A minibinder for a Coriobacteriia minor capsid protein

This site on a minor capsid protein from Coriobacteriia asks a binder to fit two kinds of surface at once. One is a proline-rich N-terminal tail, with nonpolar rings and backbone carbonyls but few hydrogen bond donors. The other is a set of strands where hydrophobic side chains lie among histidines and glutamates.

The target sequence is: MTPPIPRRLLTSTAVVQVPAKGSLGGVYAEPVELRRVAFERAQEVRQTGYQLADGPSGTMYVDAVATEGAFRVPVGSLVSVDGSVPVAVTRCEELRCGGQVHHWEVELG

The starting binder, 72 residues long, is: QSELEKYAKKNNMIAVQIDDDGEYDYYLLHDKDTDKYYLGKEDKKGNFKLIKLKDSQILQAIRQMYRYLARQ

Here is the predicted structure of the unmutated complex.
């Protein structure tokens, strides 16, 4: 048994657009909503006023039990967290406990 | 079973090892009665201390826990 993600940290809603099967790119399925996700913004490195690559990045946590609408979000999907500019999924890592999915860590940007 | 793990069991806490650096074993603890989370740090002699985690630290600790478990 492992400590859960506390529900008080699952404060965000994400709108996810999965790439349409068989498309040449740029075509997405109907948007779906994930309610009760956590989002941890990647710390942006800014040194003496210089900017690195454009766009926000971070990790979205999708709890297999507590997130309404939870599913494995494919790489290449677009995700908008709390109304943000949509960002591409670059990785989706599945974390298991006892043969069951506990949560997914969805890397954005 | 470590001394920290024995303490956790006695006190209705879940304790899971999340890291080690050769000198200390590090644990995530969840007190089921208070819903508080702690980082546990135990030396090779079984001496340990608990540091209460702020909410801003809990996700990283949980992430570290699953990364550590995946390596086992």
């Amino acid at each position: 048994m492992t400590p859960p993600i506390p529900r008080r940290l699952l404060t965000s809603t994400a709108v996810v657009q999965v790439p349409a099967k068989g498309s040449l790119g740029g075509v997405y399925a109907e948007p779906v909503e994930l309610r009760r996700v956590a989002f941890e913004r990647a710390q942006e490195v800014r040194q003496t006023g210089y900017q690195l690559a454009d766009g926000p990045s971070g990790t979205m946590y999708v709890d297999a039990v507590a997130t309404e609408g939870a599913f494995r979000v494919p790489v290449g999907s677009l995700v908008s967290v709390d109304g943000s500019v949509p960002v591409a999924v670059t990785r989706c890592e599945e974390l298991r406990c006892g043969g069951q999915v506990h949560h997914w860590e969805v890397e954005l940007g | 079973q470590s001394e920290l793990e024995k303490y956790a069991k006695k006190n209705n806490m879940i304790a899971v090892q999340i890291d080690d650096d050769g000198e200390y074993d590090y644990y995530l603890l969840h007190d089921k009665d208070t819903d508080k989370y702690y980082l546990g740090k135990e030396d090779k002699k079984g001496n340990f201390k608990l540091i209460k985690l702020k909410d801003s630290q809990i996700l990283q600790a949980i992430r570290q826990m699953y990364r550590y478990l995946a390596r086992q």

All structures and binding outcomes here are computed, and none comes from measurement. Each mutant is made from, and compared with, the best design so far, called the template.

The first mutation is histidine 30 to tryptophan, in the binder's second strand, where the histidine rests against the target's Pro3 and Pro4. Set against the starting design, the mutant is a stronger predicted binder, and it becomes the template. Trp30 touches the same prolines, so its broader ring probably covers them better.

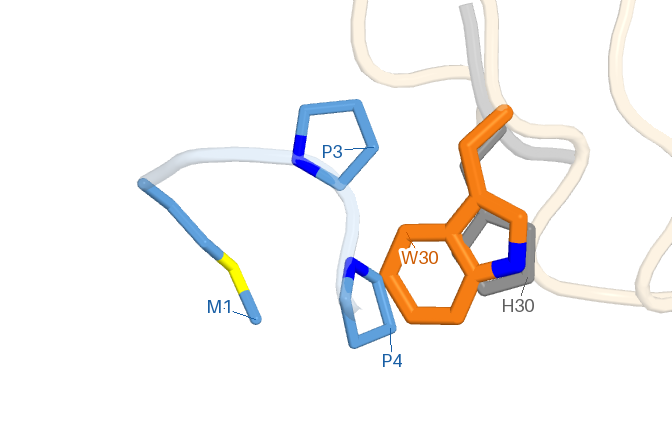
Histidine 30 to tryptophan near target Met1, Pro3 and Pro4, with the old side chain gray, the new one orange and target residues blue. The close-ups each come from a single predicted structure, whose polar contacts are dashed; some don't hold up in repeat predictions, and the text doesn't count them.

Leucine 59 to proline changes a residue of the binder's second helix that sits against target Ile5, Leu9 and Tyr61. The predicted effect on binding is very unfavorable. No reliable bound arrangement emerges, so new contacts cannot be read. Proline probably fails to fill the leucine's space and may also distort the helix.

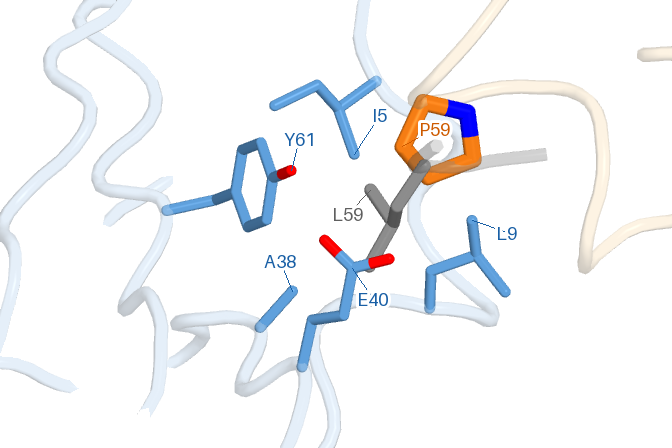
Leucine 59 to proline, with target Ile5, Leu9 and Tyr61.

Farther along that helix, methionine 65 to glycine removes a side chain lying on target Thr2 and Pro3. As a result, predicted affinity is lost. Gly65 makes no lasting contact, although binder Tyr66 gains contacts with target Thr2, Cys97 and the Pro3 backbone. These apparently cannot make up for the missing methionine, and glycine may loosen the helix.

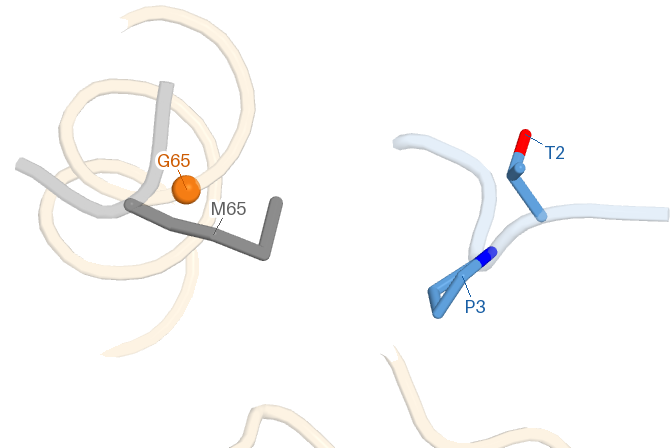
Methionine 65 to glycine, beside target Thr2 and Pro3.

Tyrosine 37 to isoleucine alters the binder's third strand, where the tyrosine touches target Pro3 and Pro6 and hydrogen bonds to the Pro4 backbone. The mutation makes the design bind worse in the model. Ile37 keeps only Pro6, and binder Ile14 and Leu28 lose target Met1 and Pro3, respectively. The shorter side chain cannot donate a hydrogen bond, which likely slackens the hold on the tail.

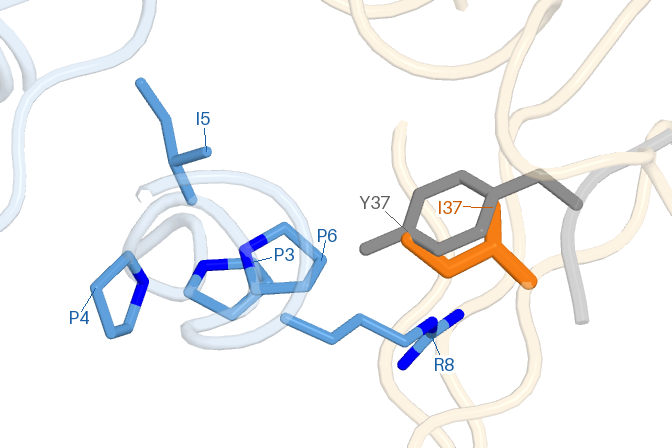
Tyrosine 37 to isoleucine, with target Pro3, Pro4 and Pro6.

Leucine 59 to valine shortens the binder side chain facing target Ile5, Leu9 and Tyr61. For this target, the prediction is strongly unfavorable. The binder cannot be placed with confidence. Nonpolar character alone seems insufficient, perhaps because valine lacks leucine's reach and suits a helix less well.

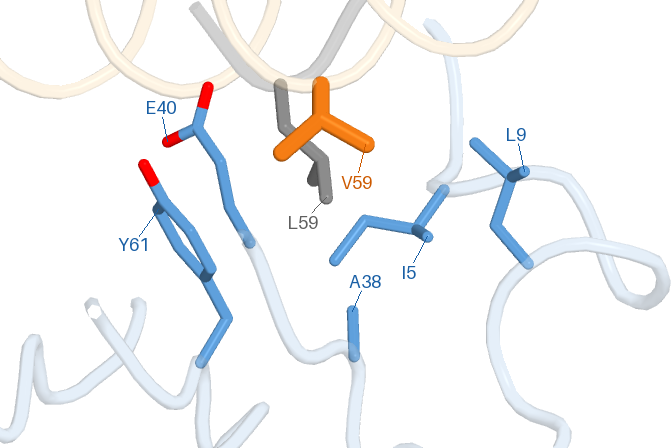
Leucine 59 to valine, among target Ile5, Leu9, Ala38, Glu40 and Tyr61.

Next comes tyrosine 37 to arginine, replacing the binder ring that meets target Pro3, Pro4 and Pro6. Predicted binding is diminished by it. Arg37 keeps the Pro4 backbone hydrogen bond and the Pro6 contact but not Pro3, and binder Ile14 loses target Met1. Salt bridges gained between binder Arg67 and target Glu93 and Glu105 do not compensate. The tyrosine's shape therefore seems to matter along with its hydrogen bond.

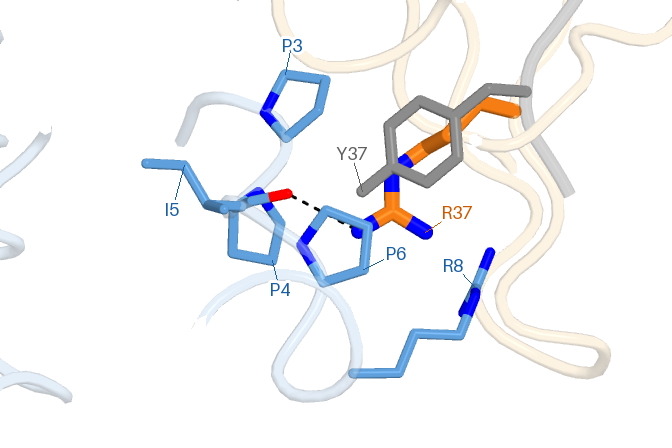
Tyrosine 37 to arginine, with target Pro3, Pro4, Pro6 and Arg8.

Isoleucine 14 to tryptophan enlarges a residue of the binder's first strand that touches target Met1 and Pro3. Compared with the template, this mutant is a far weaker predicted binder. The model finds no dependable complex, possibly because the bulky indole crowds the tail or the binder's own fold.

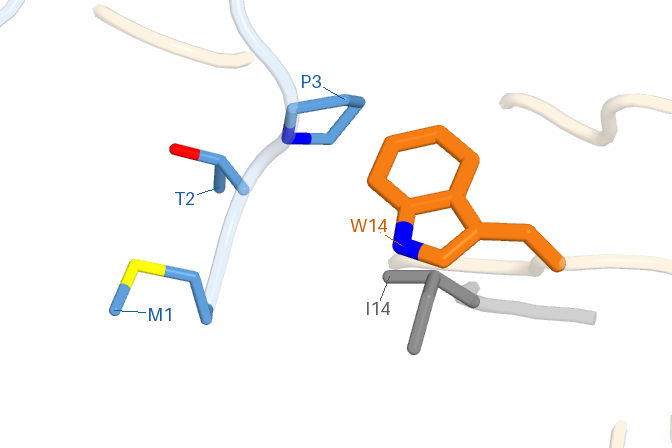
Isoleucine 14 to tryptophan, near target Met1, Thr2 and Pro3.

Leucine 59 to glutamine puts an amide where the binder meets target Ile5, Leu9 and Tyr61. The computed effect is highly unfavorable for binding, and the bound arrangement is again uncertain. Burying a polar group here is probably costly. Together with proline and valine, this suggests a need for both leucine's shape and its nonpolar surface.

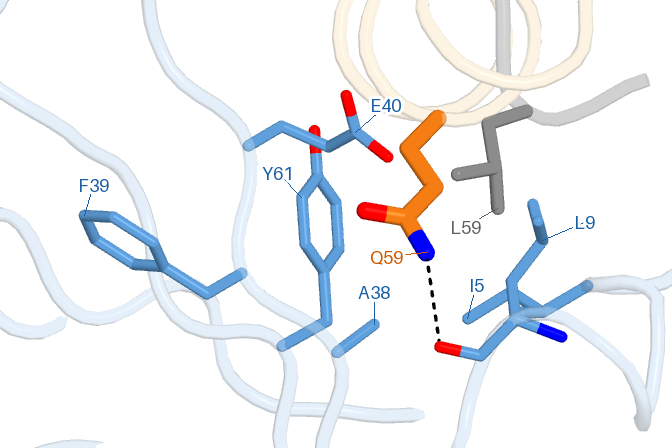
Leucine 59 to glutamine, with target Ile5, Leu9, Glu40 and Tyr61.

Tyrosine 66 to phenylalanine removes a hydroxyl from the binder's second helix, where the tyrosine hydrogen bonds to target Thr2 and lies against Leu95, His102 and His103. A large gain in predicted affinity results, and this mutant, which retains Trp30, becomes the template. Phe66 gives up the hydrogen bond, keeps the other contacts and adds target Arg96, while binder Leu59 now reaches target Glu40. The ring may settle more closely without a hydroxyl that must be stripped of water.

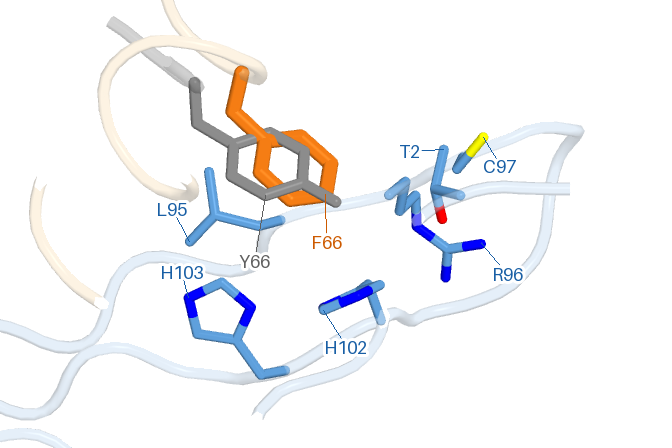
Tyrosine 66 to phenylalanine, with target Thr2, Leu95, Arg96, His102 and His103.

Lysine 32 to glutamine changes a binder loop residue with no persistent target contact. The design is predicted to bind about as before, and the mutation is not kept. Gln32 only grazes target Met1. Binder Leu59 loses target Glu40, suggesting that this contact counts for little alone.

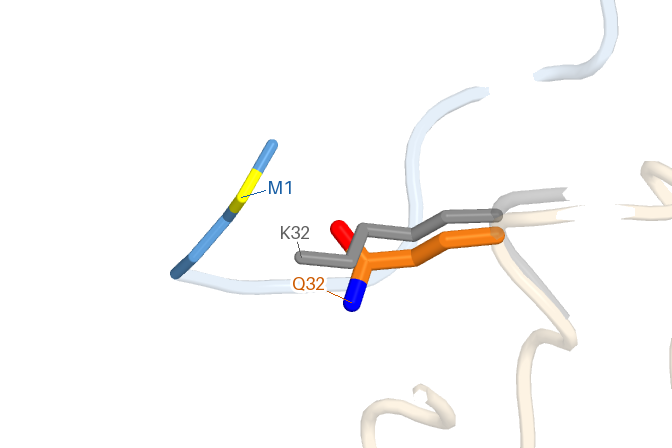
Lysine 32 to glutamine, near target Met1.

Tyrosine 7 to tryptophan swaps aromatic rings in the binder's first helix, at a position that does not engage the target. The model shows essentially no effect on binding, and the template stands. Trp7 also stays clear of the target, which probably explains the result.

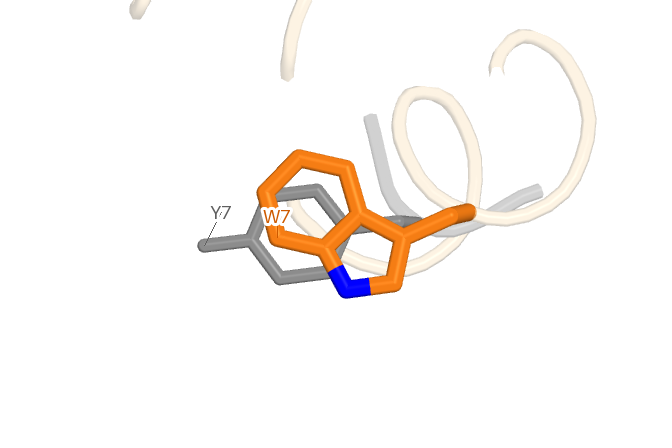
Tyrosine 7 to tryptophan, with no target residue near enough to draw.

Leucine 28 to alanine trims a side chain of the binder's second strand that presses on target Pro3. Modelled binding is greatly diminished. Ala28 no longer reaches the target, and although binder Tyr37 picks up Pro3, the mutation likely leaves a cavity beside that proline.

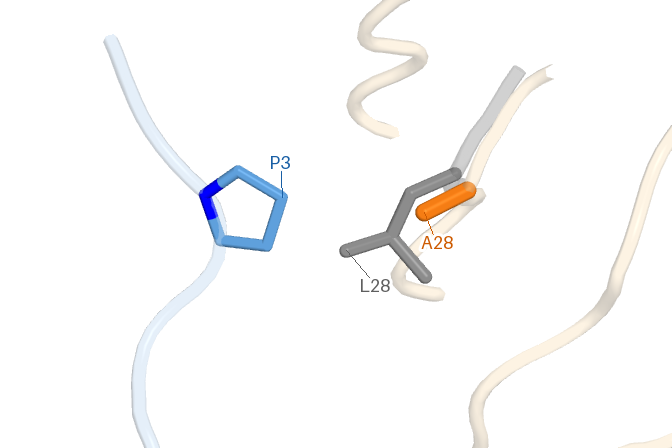
Leucine 28 to alanine, beside target Pro3.

Phenylalanine 66 to glutamine replaces the binder ring lying on target Leu95, Arg96, His102 and His103. Against the template, the mutant is predicted to be a much weaker binder. Gln66 retains only Leu95. A flexible polar chain apparently cannot cover this patch as a flat nonpolar ring does.

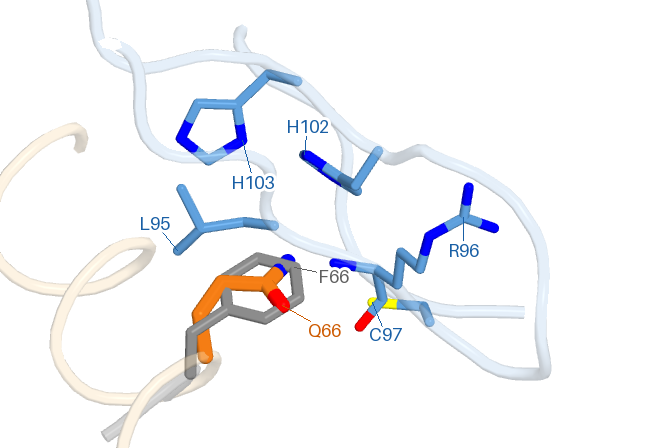
Phenylalanine 66 to glutamine, with target Leu95, Arg96, His102 and His103.

Glutamate 3 to proline falls early in the binder's first helix, where the glutamate has no regular partner on the target. The predicted effect is about neutral, and the mutation is not carried forward. The proline makes no lasting contact either, and is probably tolerated because a helix's first turn does not need its backbone amide hydrogens.

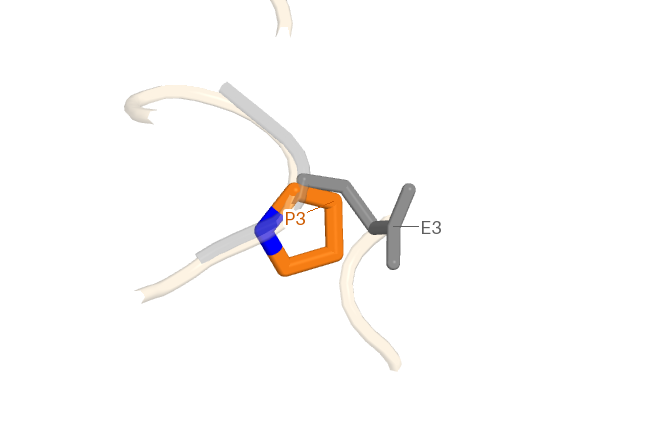
Glutamate 3 to proline, with no target residue within drawing range.

Aspartate 55 to leucine removes a charge from the binder's second helix, where the aspartate touches target Leu9 and forms a salt bridge with Arg8. Affinity is lost in the prediction. Leu55 touches target Pro6, Arg8 and Leu9, but the salt bridge is gone, as is the one from binder Asp35 to the same arginine. Extra nonpolar contact seems a poor exchange for charge pairing.

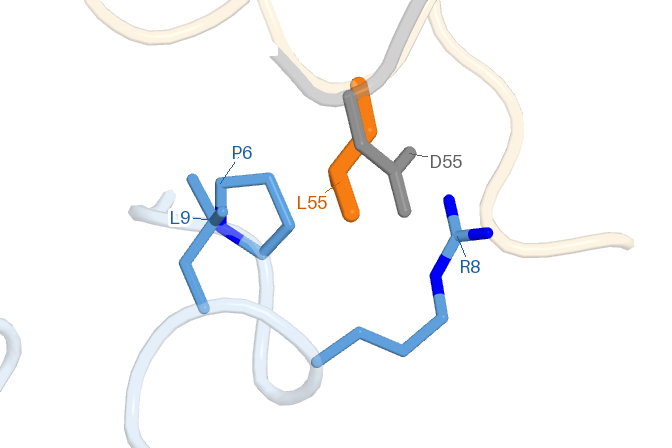
Aspartate 55 to leucine, with target Pro6, Arg8 and Leu9.

Tyrosine 37 to isoleucine now recurs in the template carrying Phe66, where the tyrosine touches target Pro6 and hydrogen bonds to the Pro4 backbone. It makes the design bind far worse in the model. Ile37 again keeps only Pro6, and binder Ile14 loses target Pro3. A looser hold on the tail is the likely cause, though the contacts do not clearly explain why the penalty is larger here.

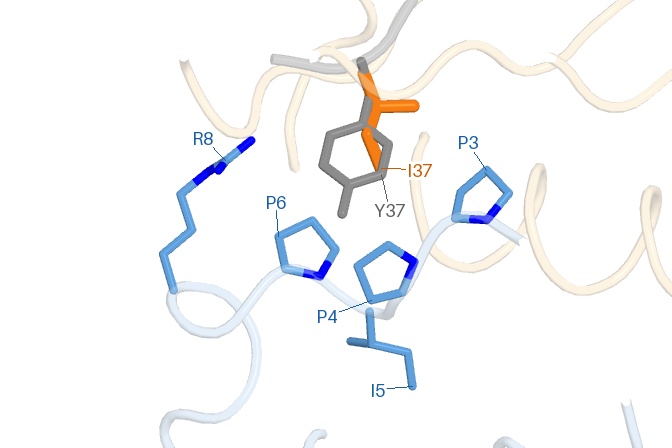
Tyrosine 37 to isoleucine, alongside target Pro3, Pro4, Ile5, Pro6 and Arg8.

The best design overall combines histidine 30 to tryptophan with tyrosine 66 to phenylalanine. It is predicted to bind far better than the start, with a confidently modelled interface. Its sequence is: QSELEKYAKKNNMIAVQIDDDGEYDYYLLWDKDTDKYYLGKEDKKGNFKLIKLKDSQILQAIRQMFRYLARQ

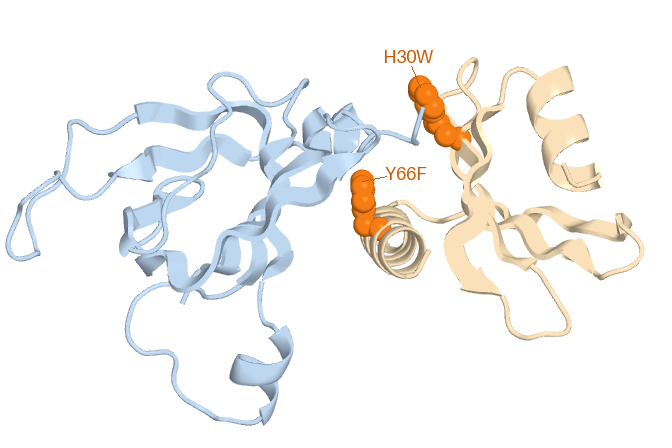
The final complex, with the target pale blue, the binder pale orange, and binder Trp30 and Phe66 as orange spheres.

The predictions favor a binder that encloses the target's tail in closely fitted nonpolar side chains. Binder Ile14, Leu28, Trp30 and Met65 surround target Pro3, and size matters by position: tryptophan is favored at 30 but strongly disfavored at 14, and cutting back 28 or 65 costs predicted affinity. Binder position 37 does best with tyrosine, which offers both a ring and a hydrogen bond to the target's Pro4 backbone.

On the binder's second helix, the predictions favor aspartate at 55 to pair with target Arg8, leucine at 59 against target Ile5, Leu9 and Tyr61, and phenylalanine at 66 over target Leu95 and the nearby histidines. They are largely indifferent to the mutations tried at binder positions 3, 7 and 32. They argue against trading the charge at 55 for a nonpolar group, putting proline, valine or glutamine at 59, or adding polarity at 66.